# Editing a nanobody against ribosomal silencing factor RsfS

A phenylalanine in a loop of the target sits among aliphatic, aromatic and charged side chains of the starting nanobody. The target is ribosomal silencing factor RsfS from a Spirochaetaceae bacterium, and the sequence shown may be a single domain of it. Every structure and binding effect here comes from computation, not measurement.

Target: MEQLSDREQIMDCARLLAEHKGEQTIALYVGAVCSFTDYIVITTANSSGHARGLQNHLQQFLHERGLTPLNGYKRHEESSWNLVDLGFAVVHIMSREAREFYELENLWFSGDEVFRSPAG

Starting nanobody: QVKLEESGGGSVQAGGSLRLSCAASGHTSSNILMGWFRQVPGKEREGVARIFIIPGDAWYADSVRDRFTISQDNAKNTVYLQMNSLKLEDTAIYYCTLYGQLSDSDPGPYDVWGQGTQVTVSS

A model of the two together, with the target as the first chain:
């Protein structure tokens, strides 16, 4: 059985979100500057329905790879900010408004970019 | 400079409870991550629990899930770790950590670590 590295898993995860129209999808390696996690993925949903769709695709991806969300998948909510914590990585699905307001990329600006979706 | 001070450690019998506190002193930005690591001497530190102060989501290691609860009091810049149903293997030094921008005048995001508080669980 072939085992993907954490980096490869996160790049695949980010690509999945971008393929399902998550806008401005990025993945950052933050393990050199942060003790809590190694990877951060951020993507933008254009509606609550789109955010729910991205979450469903992510859940299926995680299930197929044997990855279990460590913060649990307690409930589906319409939300401007949905966080999925994998331990070694954290995935943020955010509305554009929340992403701009909280400036999450600034918190992680010291991270090394390992994925960025194509423009558009 | 932001400093972290842990308190609430001590000795307790297995099955008992303790509550750790971690107070941040100094100024912090609004987008920070706080949490707890623990270390048994001679072993590597391991993550126990963490919380994104915004939006308030918490994570727990499998070994402590359903026994430990992390919470926050933002008015006091403090996070708490409620530890219930303690086991002998929970004996360790517990460190509070914070990741984020430390102040308006210090531009880099940094890990900040507390000095540690001992938790000892006896049979």

That phenylalanine is the target's Phe36. Numbering runs sequentially along each chain, not by an antibody scheme. All edits are in the nanobody, or binder, mostly within its binding loops, CDR1 to CDR3. Each mutant is made from and compared with the parent sequence, meaning the best design so far.

## Mutant 1

Q: What happens when CDR1 asparagine 31 changes to leucine?

A: The modelled interaction gets weaker. Asn31 hydrogen-bonds to the backbone of the target's Tyr102. Leucine is similar in size but has no polar group to make that bond, a likely cause. The mutant cannot be placed reliably on the target, so its own contacts are unknown.

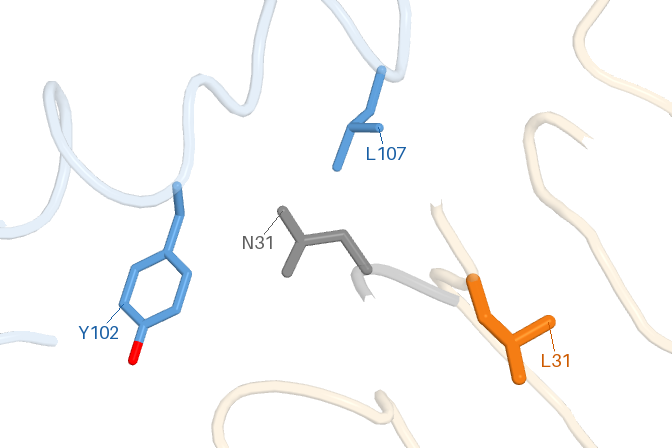
Asparagine 31 to leucine near the target's Tyr102 and Leu107, with the old side chain gray, the new one orange and target residues blue. Throughout, dashed lines are the polar contacts of just the one model drawn; the text follows the consensus of the predictions, so the two can differ.

## Mutant 2

Q: How does proline 55 to serine, in CDR2, fare?

A: It comes out behind in the prediction. Pro55 rests against the target's Trp81, and the mutant's binding position is uncertain. Small, polar serine probably makes a poorer partner for an indole ring.

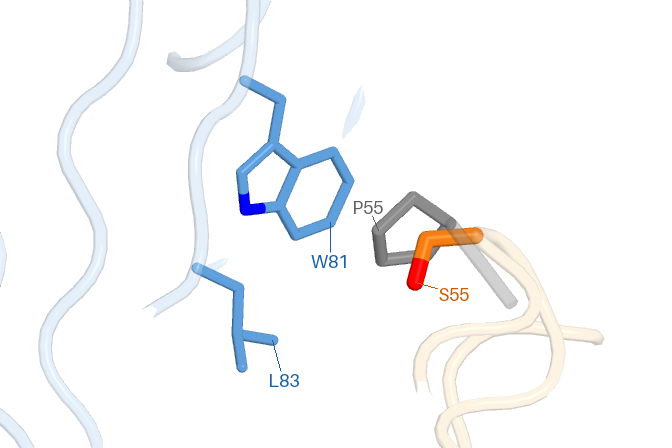
Proline 55 to serine, laid onto the parent's pose, beside the target's Trp81 and Leu83.

## Mutant 3

Q: What does methionine 34 to leucine do in CDR1?

A: The edit is predicted to be damaging. Met34 only grazes the target's Phe36, which hardly explains the result, and the mutant has no dependable pose. Branched leucine may fit the nanobody's own interior less well.

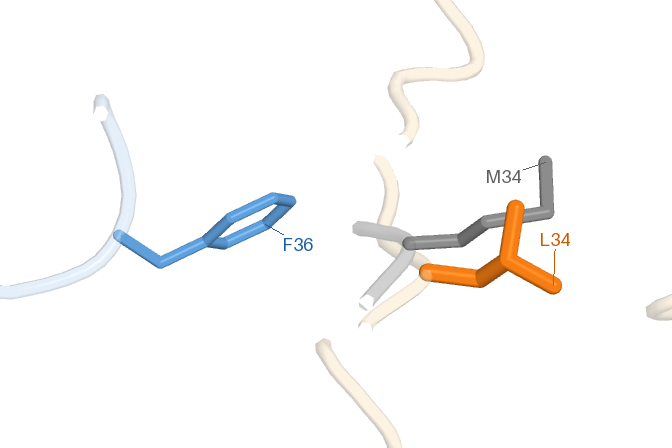
Methionine 34 to leucine, with the target's Phe36.

## Mutant 4

Q: What follows from phenylalanine 52 to valine in CDR2?

A: The modelled interaction weakens. Phe52 lies across the target's Leu83, Val90 and His92. Valine is also hydrophobic but probably too short to cover this patch, though the model cannot settle where the mutant sits.

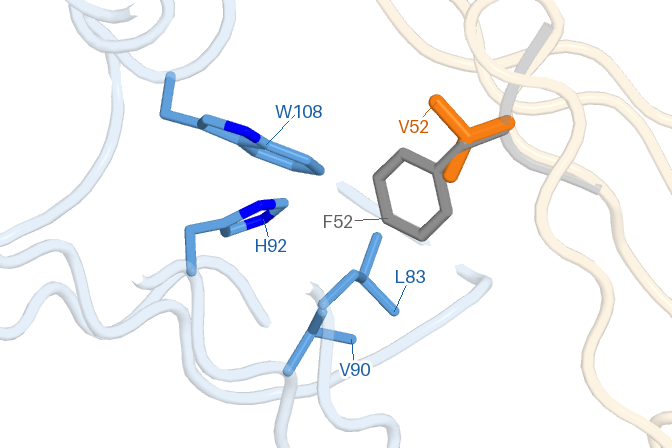
Phenylalanine 52 to valine, laid onto the parent's pose, near the target's Leu83, Val90 and His92.

## Mutant 5

Q: What do leucine 98 to methionine, tyrosine 99 to serine and glycine 108 to lysine do together in CDR3?

A: The combination falls behind in the prediction, with no trustworthy pose. In the parent sequence, Leu98 just brushes the target's Phe36 and Gly108 has no lasting contact. Tyr99 nestles among the target's Val33, Cys34, Phe36, Leu107 and Trp108. Removing its ring is the obvious suspect, but this mutant cannot separate the edits.

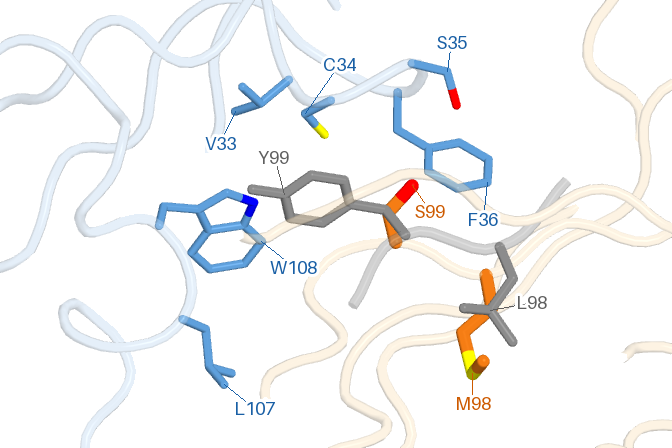
Tyrosine 99 to serine and leucine 98 to methionine, with the target's Cys34, Phe36, Leu107 and Trp108.

## Mutant 6

Q: What is the effect of tryptophan 59 to histidine in CDR2?

A: The prediction puts it behind. Trp59 leans on the target's Leu70 and Asp85. Histidine's smaller, more polar ring probably covers less of that surface, although the mutant's placement is too doubtful to confirm this.

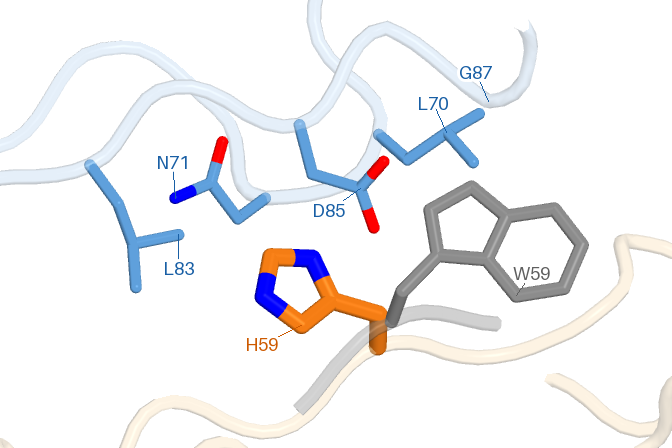
Tryptophan 59 to histidine near the target's Leu70 and Asp85.

## Mutant 7

Q: How does proline 55 to lysine compare with the parent sequence?

A: It is predicted to be damaging, and no clear binding position emerges. A flexible, charged chain replaces the ring that meets the target's Trp81. Together with serine, this suggests a preference for a nonpolar ring here; proline may also help shape CDR2.

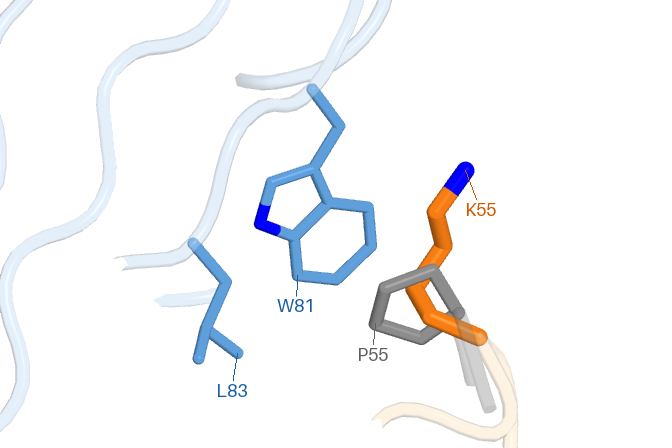
Proline 55 to lysine, laid onto the parent's pose, beside the target's Trp81 and Leu83.

## Mutant 8

Q: What happens with tyrosine 99 to phenylalanine in CDR3?

A: The modelled interaction gets weaker, and the pose becomes uncertain. Phenylalanine retains a ring that could pack among the target's Phe36, Leu107 and Trp108, and lacks only the hydroxyl. That group therefore seems to matter, though the starting contacts do not show why.

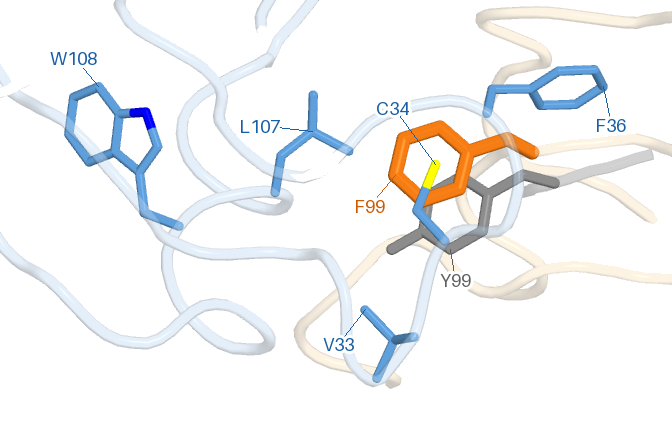
Tyrosine 99 to phenylalanine among the target's Val33, Cys34, Phe36, Leu107 and Trp108.

## Mutant 9

Q: What does alanine 58 to threonine do in CDR2?

A: It comes out ahead in the prediction and enters the parent sequence. Both side chains only skim the target's Asn71. Elsewhere, the binder's Arg50 gains packing against the target's Gly87, and Pro55 against the target's Leu83, while Trp59 leaves the target's Leu70 and Asp111 the target's Cys34. Threonine favors extended backbones, so it may act indirectly by adjusting CDR2.

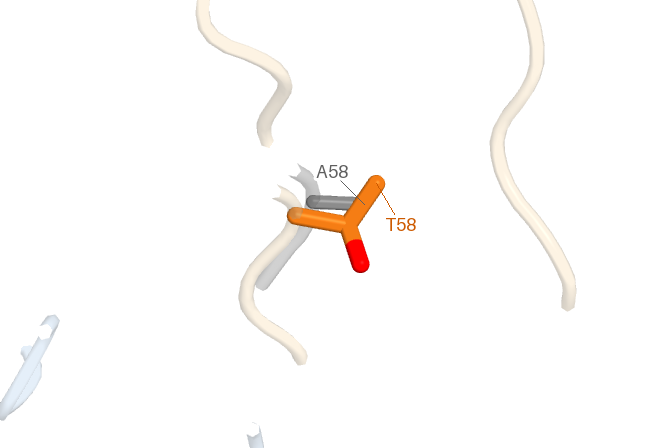
Alanine 58 to threonine, with no target residue close enough to be drawn.

## Mutant 10

Q: How do aspartate 57 to tyrosine and tryptophan 59 to threonine in CDR2 fare alongside threonine 97 to methionine in CDR3?

A: The set is predicted to be damaging, and its pose is unresolved. In the parent sequence, Asp57 meets the target's Leu83, Trp59 the target's Asp85 and Gly87, and Thr97 the target's Phe36. Shrinking Trp59 echoes the histidine mutant, but the larger side chains at 57 and 97 could also crowd the interface.

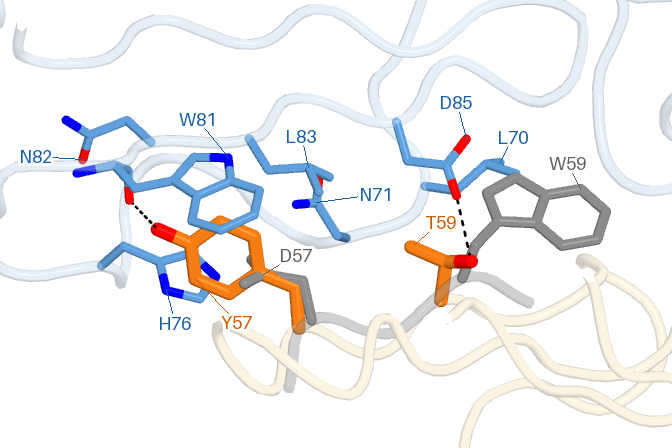
Aspartate 57 to tyrosine and tryptophan 59 to threonine, near the target's Leu70, Leu83 and Asp85.

## Mutant 11

Q: What follows from tyrosine 99 to arginine in CDR3?

A: The modelled interaction gets much weaker, with no credible pose. In the current parent sequence, Tyr99 sits against the target's Cys34, Phe36, Leu107 and Trp108 and hydrogen-bonds to the Leu107 backbone. Arginine would bring charge into largely nonpolar surroundings. A need for both ring and hydroxyl would account for serine, phenylalanine and arginine alike.

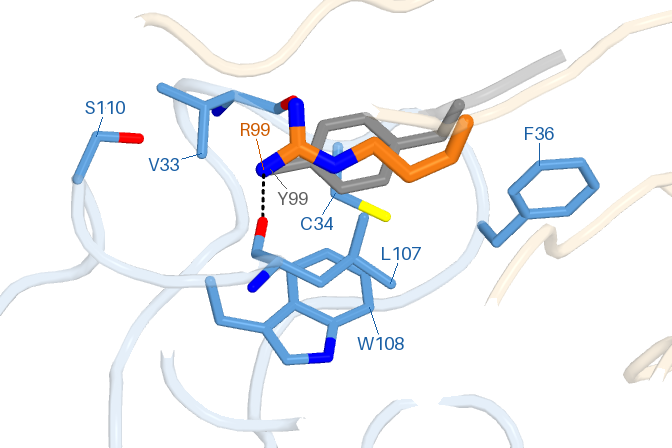
Tyrosine 99 to arginine among the target's Cys34, Phe36, Leu107 and Trp108.

## Mutant 12

Q: What do arginine 50 to lysine and proline 55 to phenylalanine in CDR2 do with proline 109 to tryptophan in CDR3?

A: Together they are predicted to be tolerated, finishing about level, and the parent sequence stays. Lys50 keeps the salt bridge to the target's Asp85 and the packing on Phe36, but loses arginine's hydrogen bonds to the target backbone at Phe36 and Gly87. Phe55 covers the target's Trp81 and Leu83, as proline does. Trp109 trades the target's Phe109 for Leu104, Asn106 and Leu107, plus a backbone hydrogen bond to its Ser110.

The pose shifts, bringing the binder's Gln101 into a hydrogen bond with the target's Asn106 and taking the binder's Asp57 off the target's Leu83. Gains and losses may cancel.

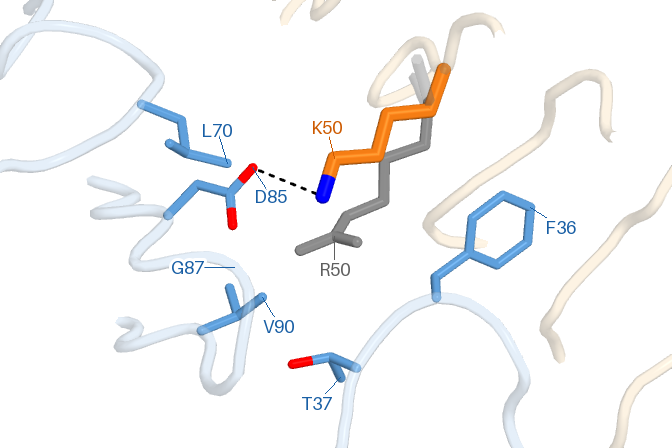
Arginine 50 to lysine near the target's Phe36, Asp85 and Gly87.

## Mutant 13

Q: What is the effect of proline 107 to serine in CDR3?

A: The mutant trails in the prediction, and its placement is unreliable. Pro107 makes only a glancing contact with the target's Phe109, so contacts explain little. Proline restricts the backbone, and serine may leave the loop too mobile.

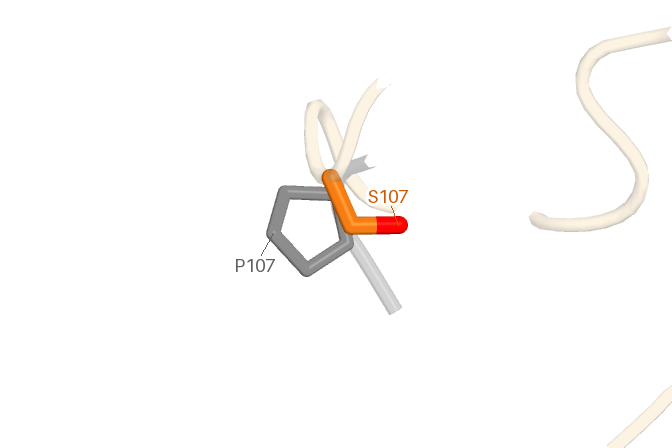
Proline 107 to serine, with no target residue close enough to be drawn.

## Mutant 14

Q: How does isoleucine 54 to valine, in CDR2, fare?

A: The modelled interaction gets stronger, and the edit is carried forward. Ile54 touches the target's Trp81 and Tyr102, whereas Val54 keeps only Tyr102. Meanwhile the binder's Leu33 gains the target's Trp108. Trimming one carbon may let the neighboring CDR1 settle closer.

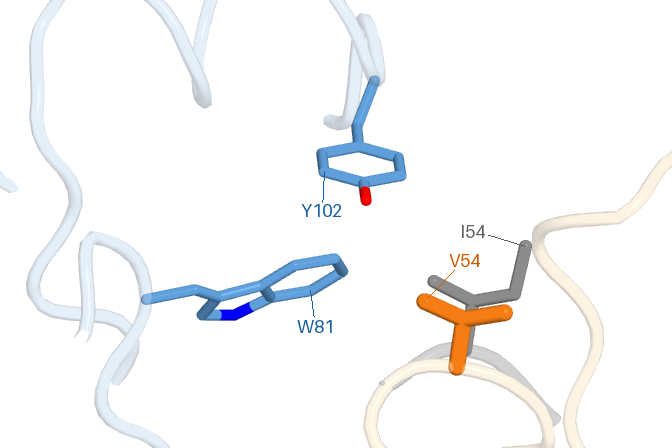
Isoleucine 54 to valine beside the target's Trp81 and Tyr102.

## Mutant 15

Q: What happens when CDR2 aspartate 57 changes to serine?

A: The edit is predicted to be advantageous and is kept. Both side chains contact the target's Leu83, and the binder's Arg65 loses a hydrogen bond to the target's Asn71, so the contacts show no evident gain. A small, neutral residue may simply be easier than a carboxylate to bury against leucine.

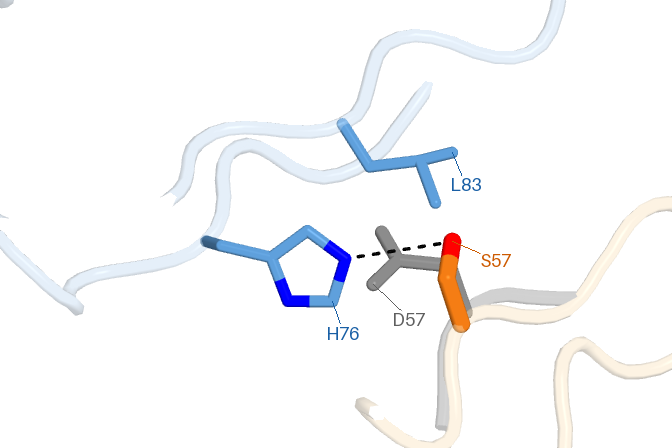
Aspartate 57 to serine near the target's His76 and Leu83.

## Mutant 16

Q: What does tyrosine 110 to threonine do in CDR3?

A: It comes out ahead in the prediction and joins the parent sequence. Tyr110 has no persistent target contact, and Thr110 merely brushes the target's Val33. So light a touch is a thin explanation; an effect on loop shape is possible.

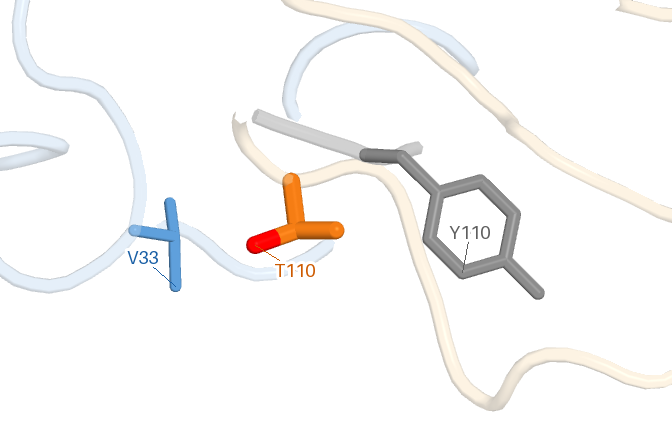
Tyrosine 110 to threonine, with the target's Val33.

## Mutant 17

Q: What follows from leucine 33 to isoleucine in CDR1, phenylalanine 52 to tyrosine in CDR2 and aspartate 111 to glutamate in CDR3?

A: The modelled interaction strengthens, and all three edits are carried forward. Ile33 keeps the contacts with the target's Phe36 and Trp108. Tyr52 stays on the target's Leu83 and exchanges Val90 for Asp85, to which it hydrogen-bonds. Glu111 preserves the hydrogen bonds to the side chain and backbone of the target's Ser35 but leaves Cys34. The binder's Tyr99 also loses the target's Val33. The new hydroxyl's bond is a plausible contributor, but no edit is tested alone.

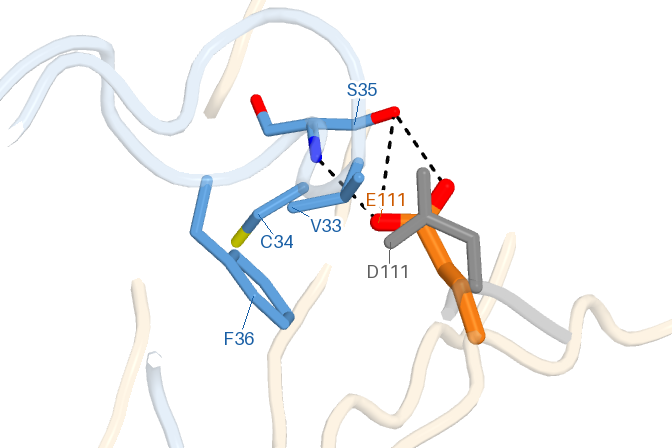
Aspartate 111 to glutamate near the target's Cys34, Ser35 and Phe36.

## Mutant 18

Q: How do arginine 50 to glycine and tyrosine 52 to glutamate in CDR2 fare with proline 109 to asparagine in CDR3?

A: They come out far behind in the prediction, without a reliable pose. Glycine cannot make Arg50's salt bridge to the target's Asp85, and glutamate puts a like charge where Tyr52 bonds to that same aspartate. Asparagine replaces a ring that rests on the target's Leu107 and Phe109. Poor charge matching is a likely cause, though the edits' shares are unknown.

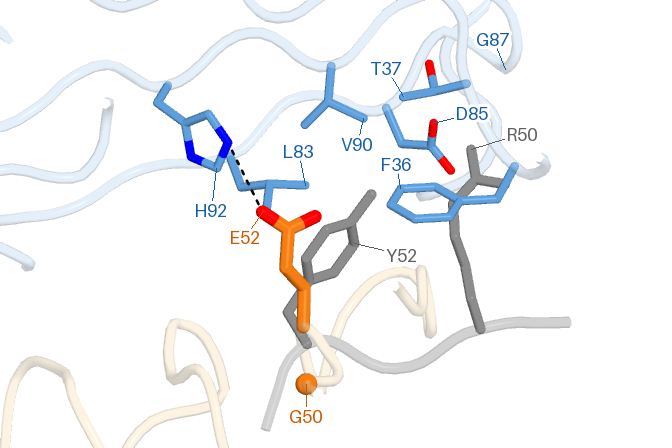
Tyrosine 52 to glutamate and arginine 50 to glycine, near the target's Phe36, Leu83, Asp85 and Gly87.

## The best design

Mutant 17 is the best overall, far ahead of the start in the prediction and with a confidently modelled interface. It carries Ile33, Tyr52, Val54, Ser57, Thr58, Thr110 and Glu111.

Final nanobody: QVKLEESGGGSVQAGGSLRLSCAASGHTSSNIIMGWFRQVPGKEREGVARIYIVPGSTWYADSVRDRFTISQDNAKNTVYLQMNSLKLEDTAIYYCTLYGQLSDSDPGPTEVWGQGTQVTVSS

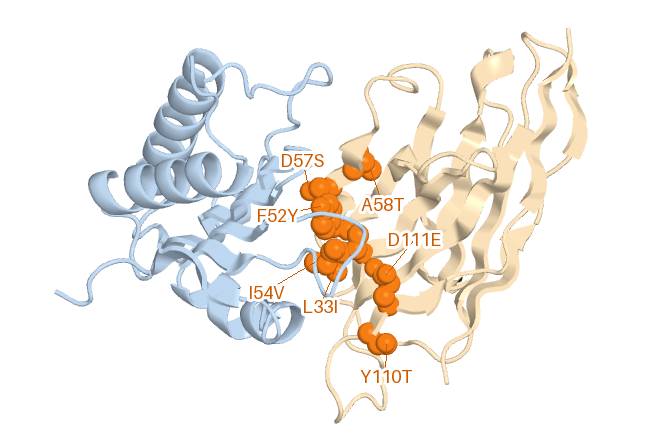
The final complex, with the target pale blue, the binder pale orange and side chains that differ from the start as orange spheres.

## What this target wants from a binder

The predictions favor enclosing the target's Phe36 with binder Ile33, Phe37, Arg50, Thr97 and Tyr99. Position 99 prefers tyrosine, whose ring packs while its hydroxyl can reach the target's Leu107 backbone. Polar partners suit the nearby surface: Asn31 for the target's Tyr102 backbone and an acidic residue at 111 for its Ser35.

Around the target's Asp85 and Leu83, the predictions favor a positive charge at binder position 50, an aromatic ring at 52 and tryptophan at 59. Toward the target's Trp81, they favor compact valine at 54, a nonpolar ring at 55 and small, neutral serine at 57. Threonine suits binder positions 58 and 110 despite little contact.

The models argue against replacing the binder's Tyr99, shrinking 52 or 59, removing the polar group at 31 or adding one at 55, and, less directly, facing the target's Asp85 with another acid. They also favor leaving the binder's Met34 and Pro107 in place, although both lie almost clear of the target.